# Side-chain edits in a minibinder against a GAF domain-containing protein

The target is a GAF domain-containing protein from Actinomycetes, possibly a single domain of it.

Target sequence: MTTHPALRAALLDEELRVALARLGERVVGIERVGSMIRLPMASPDGGRVFLQLDGTGFDAEPFGLSVTEEDGAAAALERWPSGLAHSVHPVLGRPFACIRGCAEYYVHPSHLQEQWDTVRNTLRLAELLDHALRKAGRP

Starting binder: DRERFNERQERVYAKLMSKARDRLEELLDEDDAGGGSLRRLRRILKRLRKLESDLEEARKKGTFDRDEFEEELNEILDELDRQ

Predicted starting complex, target first:
């Protein structure tokens, strides 16, 4: 089943509204660009990177979670906010954060028995952002 | 198959269905609509009215078949795009 673009946009905008209401100043600068939700964050080297939540398949599929440069290119592991990334994903071959509710979690060999559908209605944008921000030391 | 229906879903669906209804009413009021086009638009209106009823039932029951509801909503939106 293919989600109509207007429905996807409406779903993502509602997620953003809830996240803004709940997290407030913790998500200053967050915005939706197409199916992506991007939050500016500090890199350990003092520069700026973006926490990106990929909502292309949301909410039939979980958000993807990654860190990008301003132009959208994947950020190297050392550029990720401290504490957020643990390693390179063994299947995807790129830096990842191990956060339940994100797409990268469910394709990891340690979690293949878990189903996103069981948390689909509880681990949404605000919860994922809260978790990622706590990992990154930005409570 | 049935899921909890929540306020978030209510806001998303109600807004989209209201926009779809507004667009449909515009199309039905156009002076140059042909007979075949009017029949197609009235069929879409019937589907939308049923979906509005399904939304009300979901609100009252607190549960609904989300996949079925969204499939119909997607089809209505696709049909309106073709107009």
């Amino acid at each position: 089943m293919t989600t109509h673009p207007a429905l996807r946009a409406a779903l993502l905008d509602e997620e953003l509204r809830v996240a803004l209401a709940r997290l407030g100043e913790r998500v200053v600068g967050i915005e939706r660009v197409g199916s992506m939700i991007r939050l500016p964050m500090a890199s350990p080297d003092g520069g700026r990177v973006f926490l990106q939540l990929d909502g292309t398949g949301f909410d039939a599929e979980p958000f993807g979670l990654s860190v990008t440069e301003e132009d959208g290119a994947a950020a190297a592991l050392e550029r990720w906010p401290s504490g957020l990334a643990h390693s390179v994903h063994p299947v995807l071959g790129r830096p990842f954060a191990c956060i339940r509710g994100c797409a990268e979690y469910y394709v990891h060999p340690s979690h293949l028995q878990e189903q996103w559908d069981t948390v689909r209605n509880t681990l949404r944008l605000a919860e994922l952002l809260d978790h990622a921000l706590r990992k990154a030391g930005r409570p | 198959d049935r899921e909890r229906f929540n306020e978030r879903q209510e806001r998303v669906y109600a807004k989209l269905m209201s926009k779809a209804r507004d667009r449909l009413e515009e199309l039905l009021d156009e002076d140059d609509a042909g007979g075949g086009s009017l029949r197609r638009l009235r069929r879409i209106l019937k589907r939308l009215r049923k979906l509005e009823s399904d939304l009300e039932e979901a609100r009252k029951k607190g549960t609904f078949d989300r996949d079925e509801f969204e499939e119909e909503l997607n089809e209505i939106l696709d049909e309106l795009d073709r107009q």

All structures and binding outcomes here are computed, and none is measured.

## Phe5Leu

Introduced into this binder, Phe5Leu is predicted to be neutral. Neither side chain, in the binder's first helix, holds a steady contact with the target, which may explain the tolerance. The starting design remains the parent sequence.

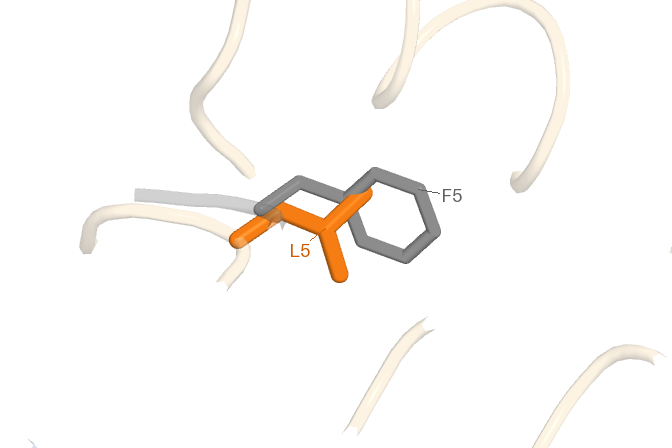
Phe5Leu, with the old side chain gray, the new one orange and no target residue (blue in these close-ups) near enough to draw. These views use one predicted model apiece and draw its polar contacts as dashes; the discussion ignores those that don't recur across predictions.

## Asn74Tyr

The Asn74Tyr mutant, modelled with the target, is seemingly a far weaker binder. Asn74, in the binder's third helix, lies against target Thr3 and hydrogen-bonds to the backbone of target His4. The mutant cannot be placed reliably on the target, so its contacts offer no explanation. Asn74 stays.

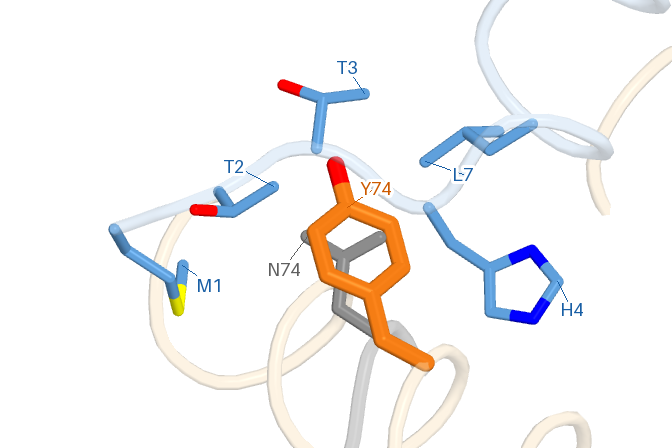
Asn74Tyr beside target Met1, Thr2, Thr3, His4 and Leu7.

## Val12Trp

Modelling suggests that, upon Val12Trp, the binder loses much of its affinity. Val12, in the first helix, nestles against Ala10, Leu11 and Glu14 on a target helix. No dependable pose emerges with tryptophan, whose large ring may not fit there. The edit is dropped.

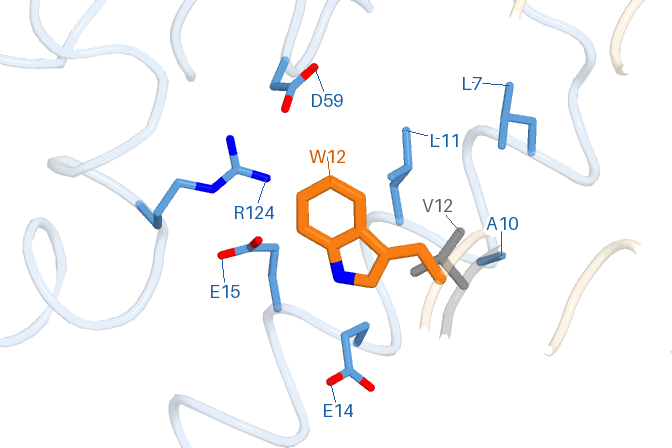
Val12Trp with target Leu7, Ala10, Leu11 and Glu14 among its neighbours.

## Leu16Val

The modelled interface after Leu16Val is plausibly more stable. Leu16, in the first helix, touches target Ala6, Leu7 and Ala10. Valine keeps only Leu7, which binder Leu73 now reaches from the third helix. The shorter side chain may let both helices settle around this hydrophobic residue. This mutant becomes the parent sequence.

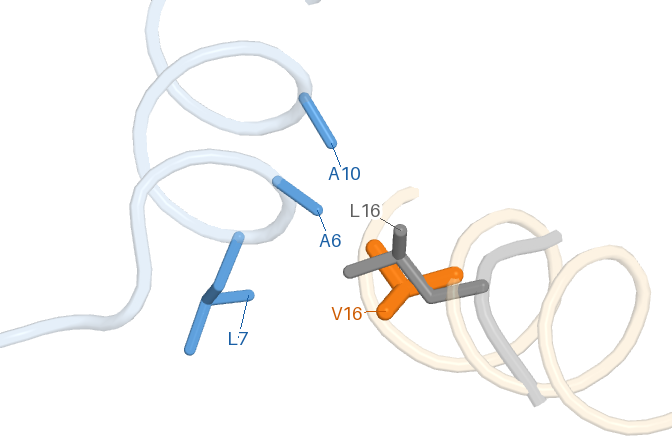
Leu16Val beside target Ala6, Leu7 and Ala10.

## Arg2Asn

The predicted interaction with the target is unaffected by Arg2Asn. The position lies in the binder's opening loop, where neither residue engages the target steadily, so the lost charge probably matters little. The parent sequence is unchanged.

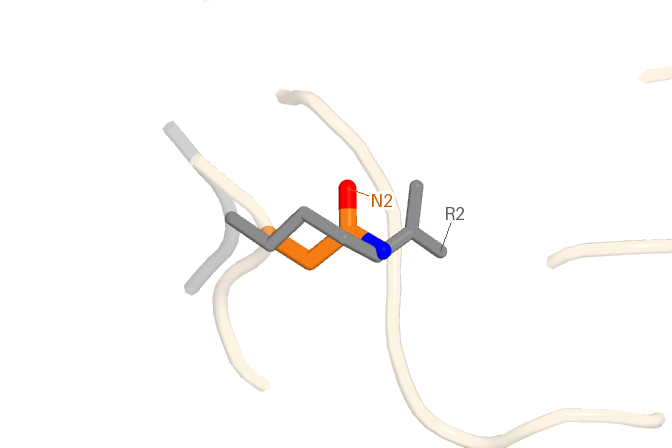
Arg2Asn, with no target residue close enough to draw.

## Arg66His

Arg66His is a large predicted setback for binding. Arg66, in the third helix, forms a salt bridge with Asp59 in a target loop, despite the like charge of target Arg120 nearby. Histidine, shorter and mostly uncharged, loses the bridge and only grazes Arg120. New contacts from binder Phe5 and Arg8 apparently cannot compensate, and Arg66 stays.

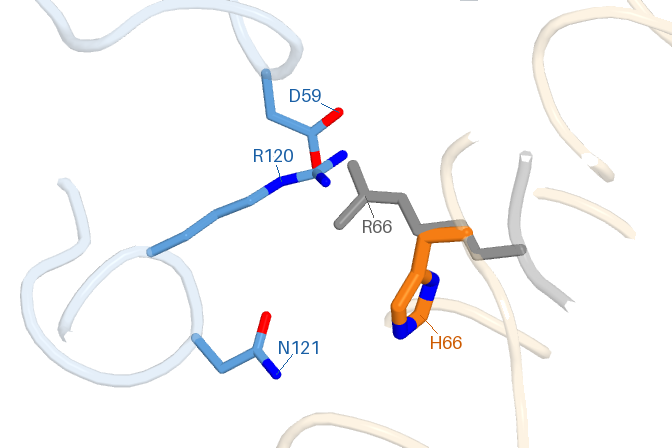
Arg66His near target Asp59, Arg120 and Asn121.

## Asp78His

In the modelled complex, the Asp78His mutant seemingly binds no differently. Asp78, in the third helix, only brushes target His4, whereas histidine rests against both Met1 and His4. Target Met1 also trades binder Glu71 for Glu75. The added contact brings no evident benefit, and the edit is not kept.

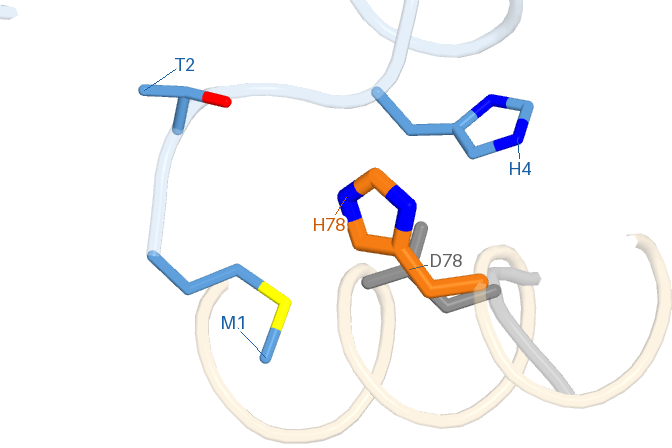
Asp78His beside target Met1, Thr2 and His4.

## Glu3Gln

Modelling suggests that the binder retains its affinity upon Glu3Gln. Glu3, in the opening loop, forms a salt bridge with target Arg120, while neutral glutamine finds no lasting partner. That bridge therefore appears dispensable. The parent sequence stands.

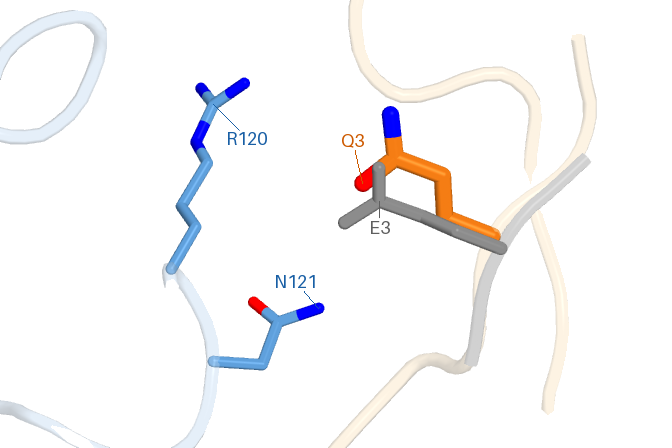
Glu3Gln near target Arg120 and Asn121.

## Arg66Gln

After Arg66Gln, the computed interface is plausibly less stable. Like histidine, glutamine gives up the salt bridge to target Asp59 and scarcely reaches target Arg120. The shared loss suggests that this site needs a long, positive side chain, though it does not explain why histidine fares worse. Arg66 is retained.

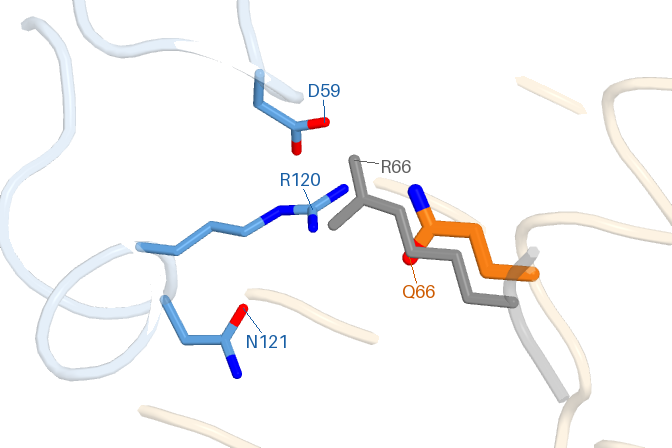
Arg66Gln near target Asp59, Arg120 and Asn121.

## Leu77Met

The interaction is predicted to be unaffected by Leu77Met. Leucine and methionine both lean on target His4 from the third helix, and their similar bulk and hydrophobicity probably make them interchangeable here. The parent sequence keeps Leu77.

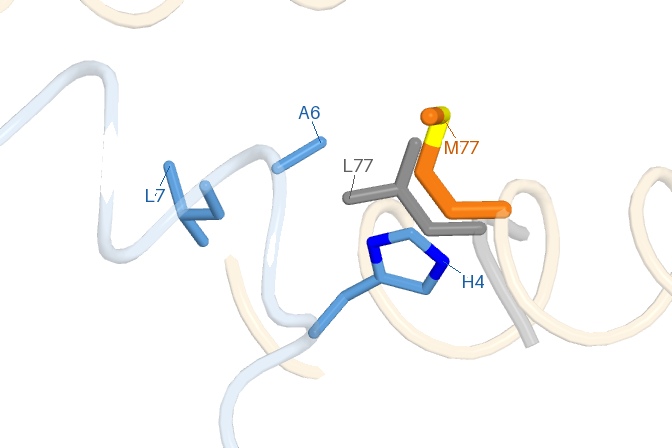
Leu77Met beside target His4, Ala6 and Leu7.

## Arg11Gln

Arg11Gln is a predicted setback for binding. Arg11, in the first helix, lies along target Glu14 and Arg17 and forms a salt bridge with Glu14. Glutamine hardly meets either. The lost packing and charge pairing seem to outweigh gains elsewhere, including a salt bridge from binder Asp67 to target Arg120. The edit is dropped.

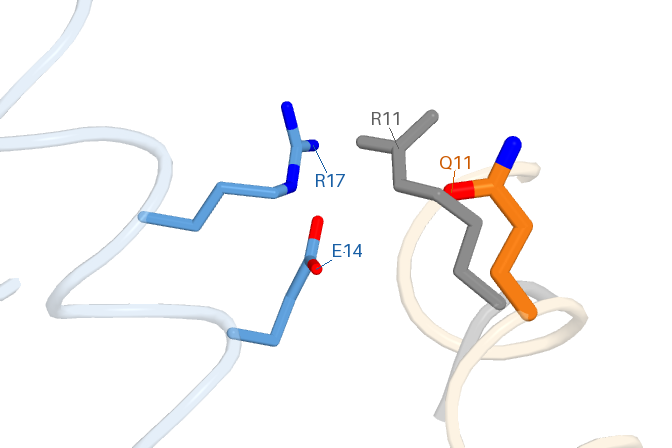
Arg11Gln beside target Glu14 and Arg17.

## Glu71Thr

Modelled in complex, the Glu71Thr mutant seemingly binds as well as the parent sequence. Glu71, in the third helix, rests on target Met1, which the shorter threonine only skims. This contact with the tip of the target chain seems to contribute little. Glu71 stays.

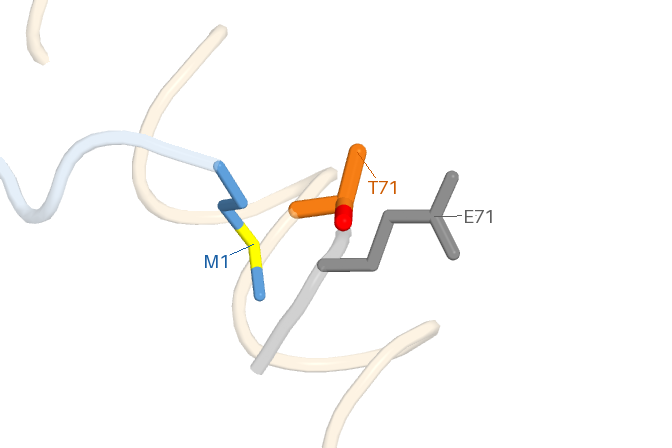
Glu71Thr beside target Met1.

## Asp78Asn

Modelling suggests that affinity holds upon Asp78Asn. Asparagine, like aspartate, makes only glancing contact with target His4, while binder Asp81 gains packing against that residue. Together with the histidine mutant, this suggests that binder position 78 is permissive. The edit is not carried forward.

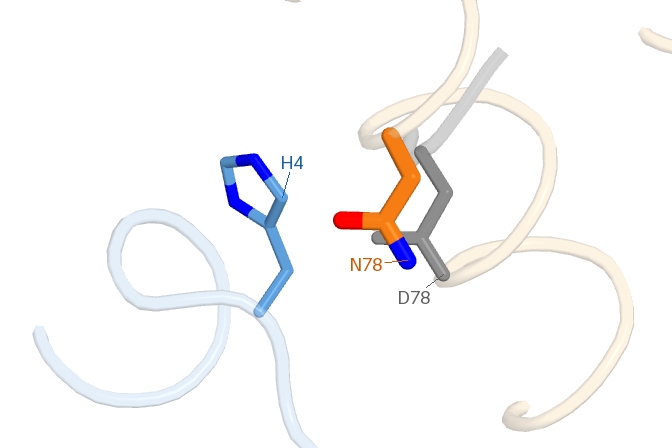
Asp78Asn beside target His4.

## Glu3His

The predicted interface after Glu3His is plausibly less stable. Histidine loses the salt bridge to target Arg120 and makes no steady contact, although the backbone of binder Asp1 gains a hydrogen bond to target Asn121. Glutamine loses the same bridge without penalty, so the contacts do not explain this decline. Glu3 is retained.

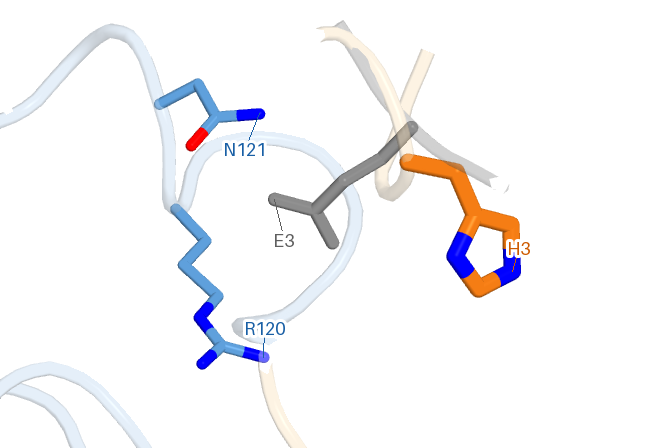
Glu3His near target Arg120 and Asn121.

## Leu77Thr

The modelled interaction suffers greatly with Leu77Thr. Threonine still touches target His4, but binder Leu73, a helical turn away, loses its contact with target Leu7. Since methionine is tolerated, a large hydrophobic side chain may be needed to support the local packing. Small, polar threonine is also less suited to a helix. Leu77 stays.

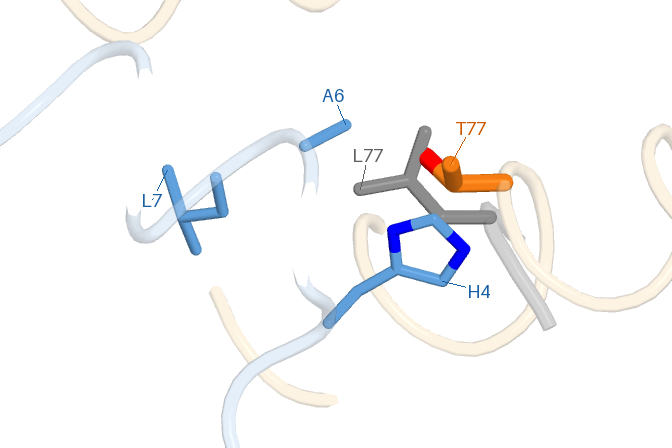
Leu77Thr beside target His4, Ala6 and Leu7.

## Asn74Tyr with Val16 present

Introduced into the current parent sequence, Asn74Tyr is predicted to be neutral. Tyrosine gives up the hydrogen bond to the backbone of target His4 and spreads over target Thr2, Thr3 and His4, perhaps an even exchange. The same edit fares far worse with binder Leu16, so its effect seems to depend on the background, for reasons the contacts leave unclear. It is not kept.

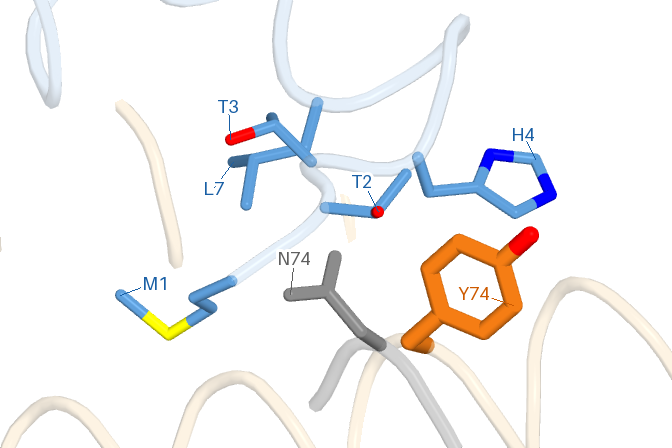
Asn74Tyr in the Val16 binder, beside target Met1, Thr2, Thr3, His4 and Leu7.

## Glu70His

The Glu70His mutant, modelled with the target, is seemingly a stronger binder. Glu70, in the third helix, touches target Leu7 but sits near the like charge of target Asp59. Histidine keeps Leu7, adds packing on target Met1 and Thr3, and hydrogen-bonds to Thr3. Both the closer fit and the relief of repulsion may help.

Elsewhere, binder Phe5 settles against target Asn121 and Arg124. Binder Arg8 leaves target Glu15 and takes over the salt bridge to target Glu14 from binder Arg11. The edit is carried forward.

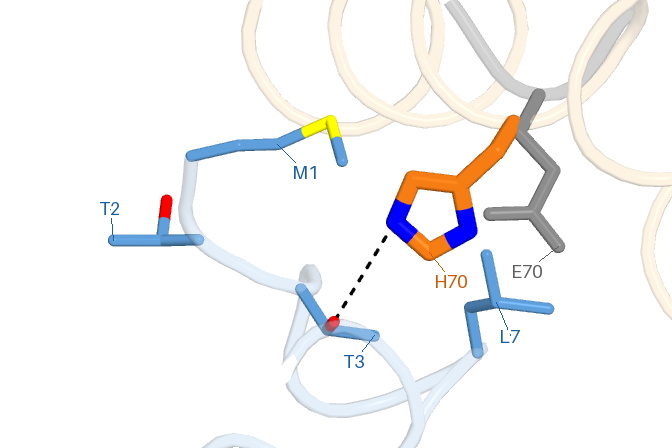
Glu70His beside target Met1, Thr2, Thr3 and Leu7.

## The Leu16Val/Glu70His design

The best design overall is Leu16Val/Glu70His. It is predicted to bind far better than the starting design, with a confidently modelled interface.

Final binder: DRERFNERQERVYAKVMSKARDRLEELLDEDDAGGGSLRRLRRILKRLRKLESDLEEARKKGTFDRDEFHEELNEILDELDRQ

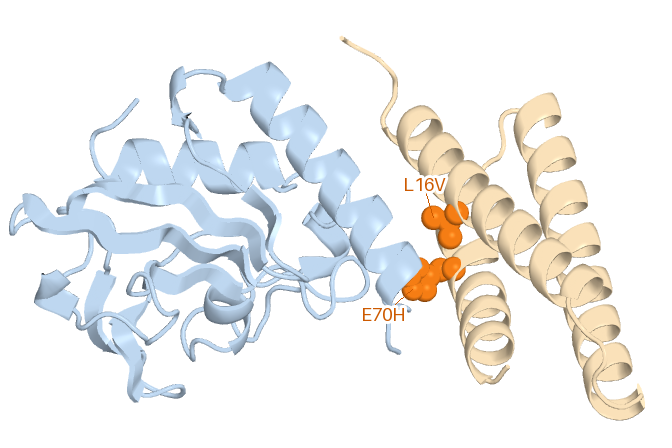
The whole final complex, with the target pale blue, the binder pale orange and the Leu16Val/Glu70His side chains as orange spheres.

## What this target wants from a binder

The predictions favor close hydrophobic packing around target Leu7, supplied by binder Tyr13, Val16, His70 and Leu73. Valine suits binder position 16 better than leucine, and binder Val12 covers target Ala10, Leu11 and Glu14.

Along the target's first residues, they favor a side chain that can both pack and hydrogen-bond at binder position 70, and leucine or methionine at 77. Binder Asn74 hydrogen-bonds to the backbone there, though tyrosine can replace it when Val16 is present.

They also favor arginine at binder position 66, facing target Asp59, and a positive partner for target Glu14, supplied first by binder Arg11 and finally by Arg8. Binder positions 2, 5, 71 and 78 tolerate the edits tried, although Phe5 joins the interface only after its test.

The models argue against tryptophan at binder position 12, threonine at 77, histidine or glutamine at 66, glutamine at 11 and histidine at 3, and suggest avoiding a negative charge at 70, close to target Asp59.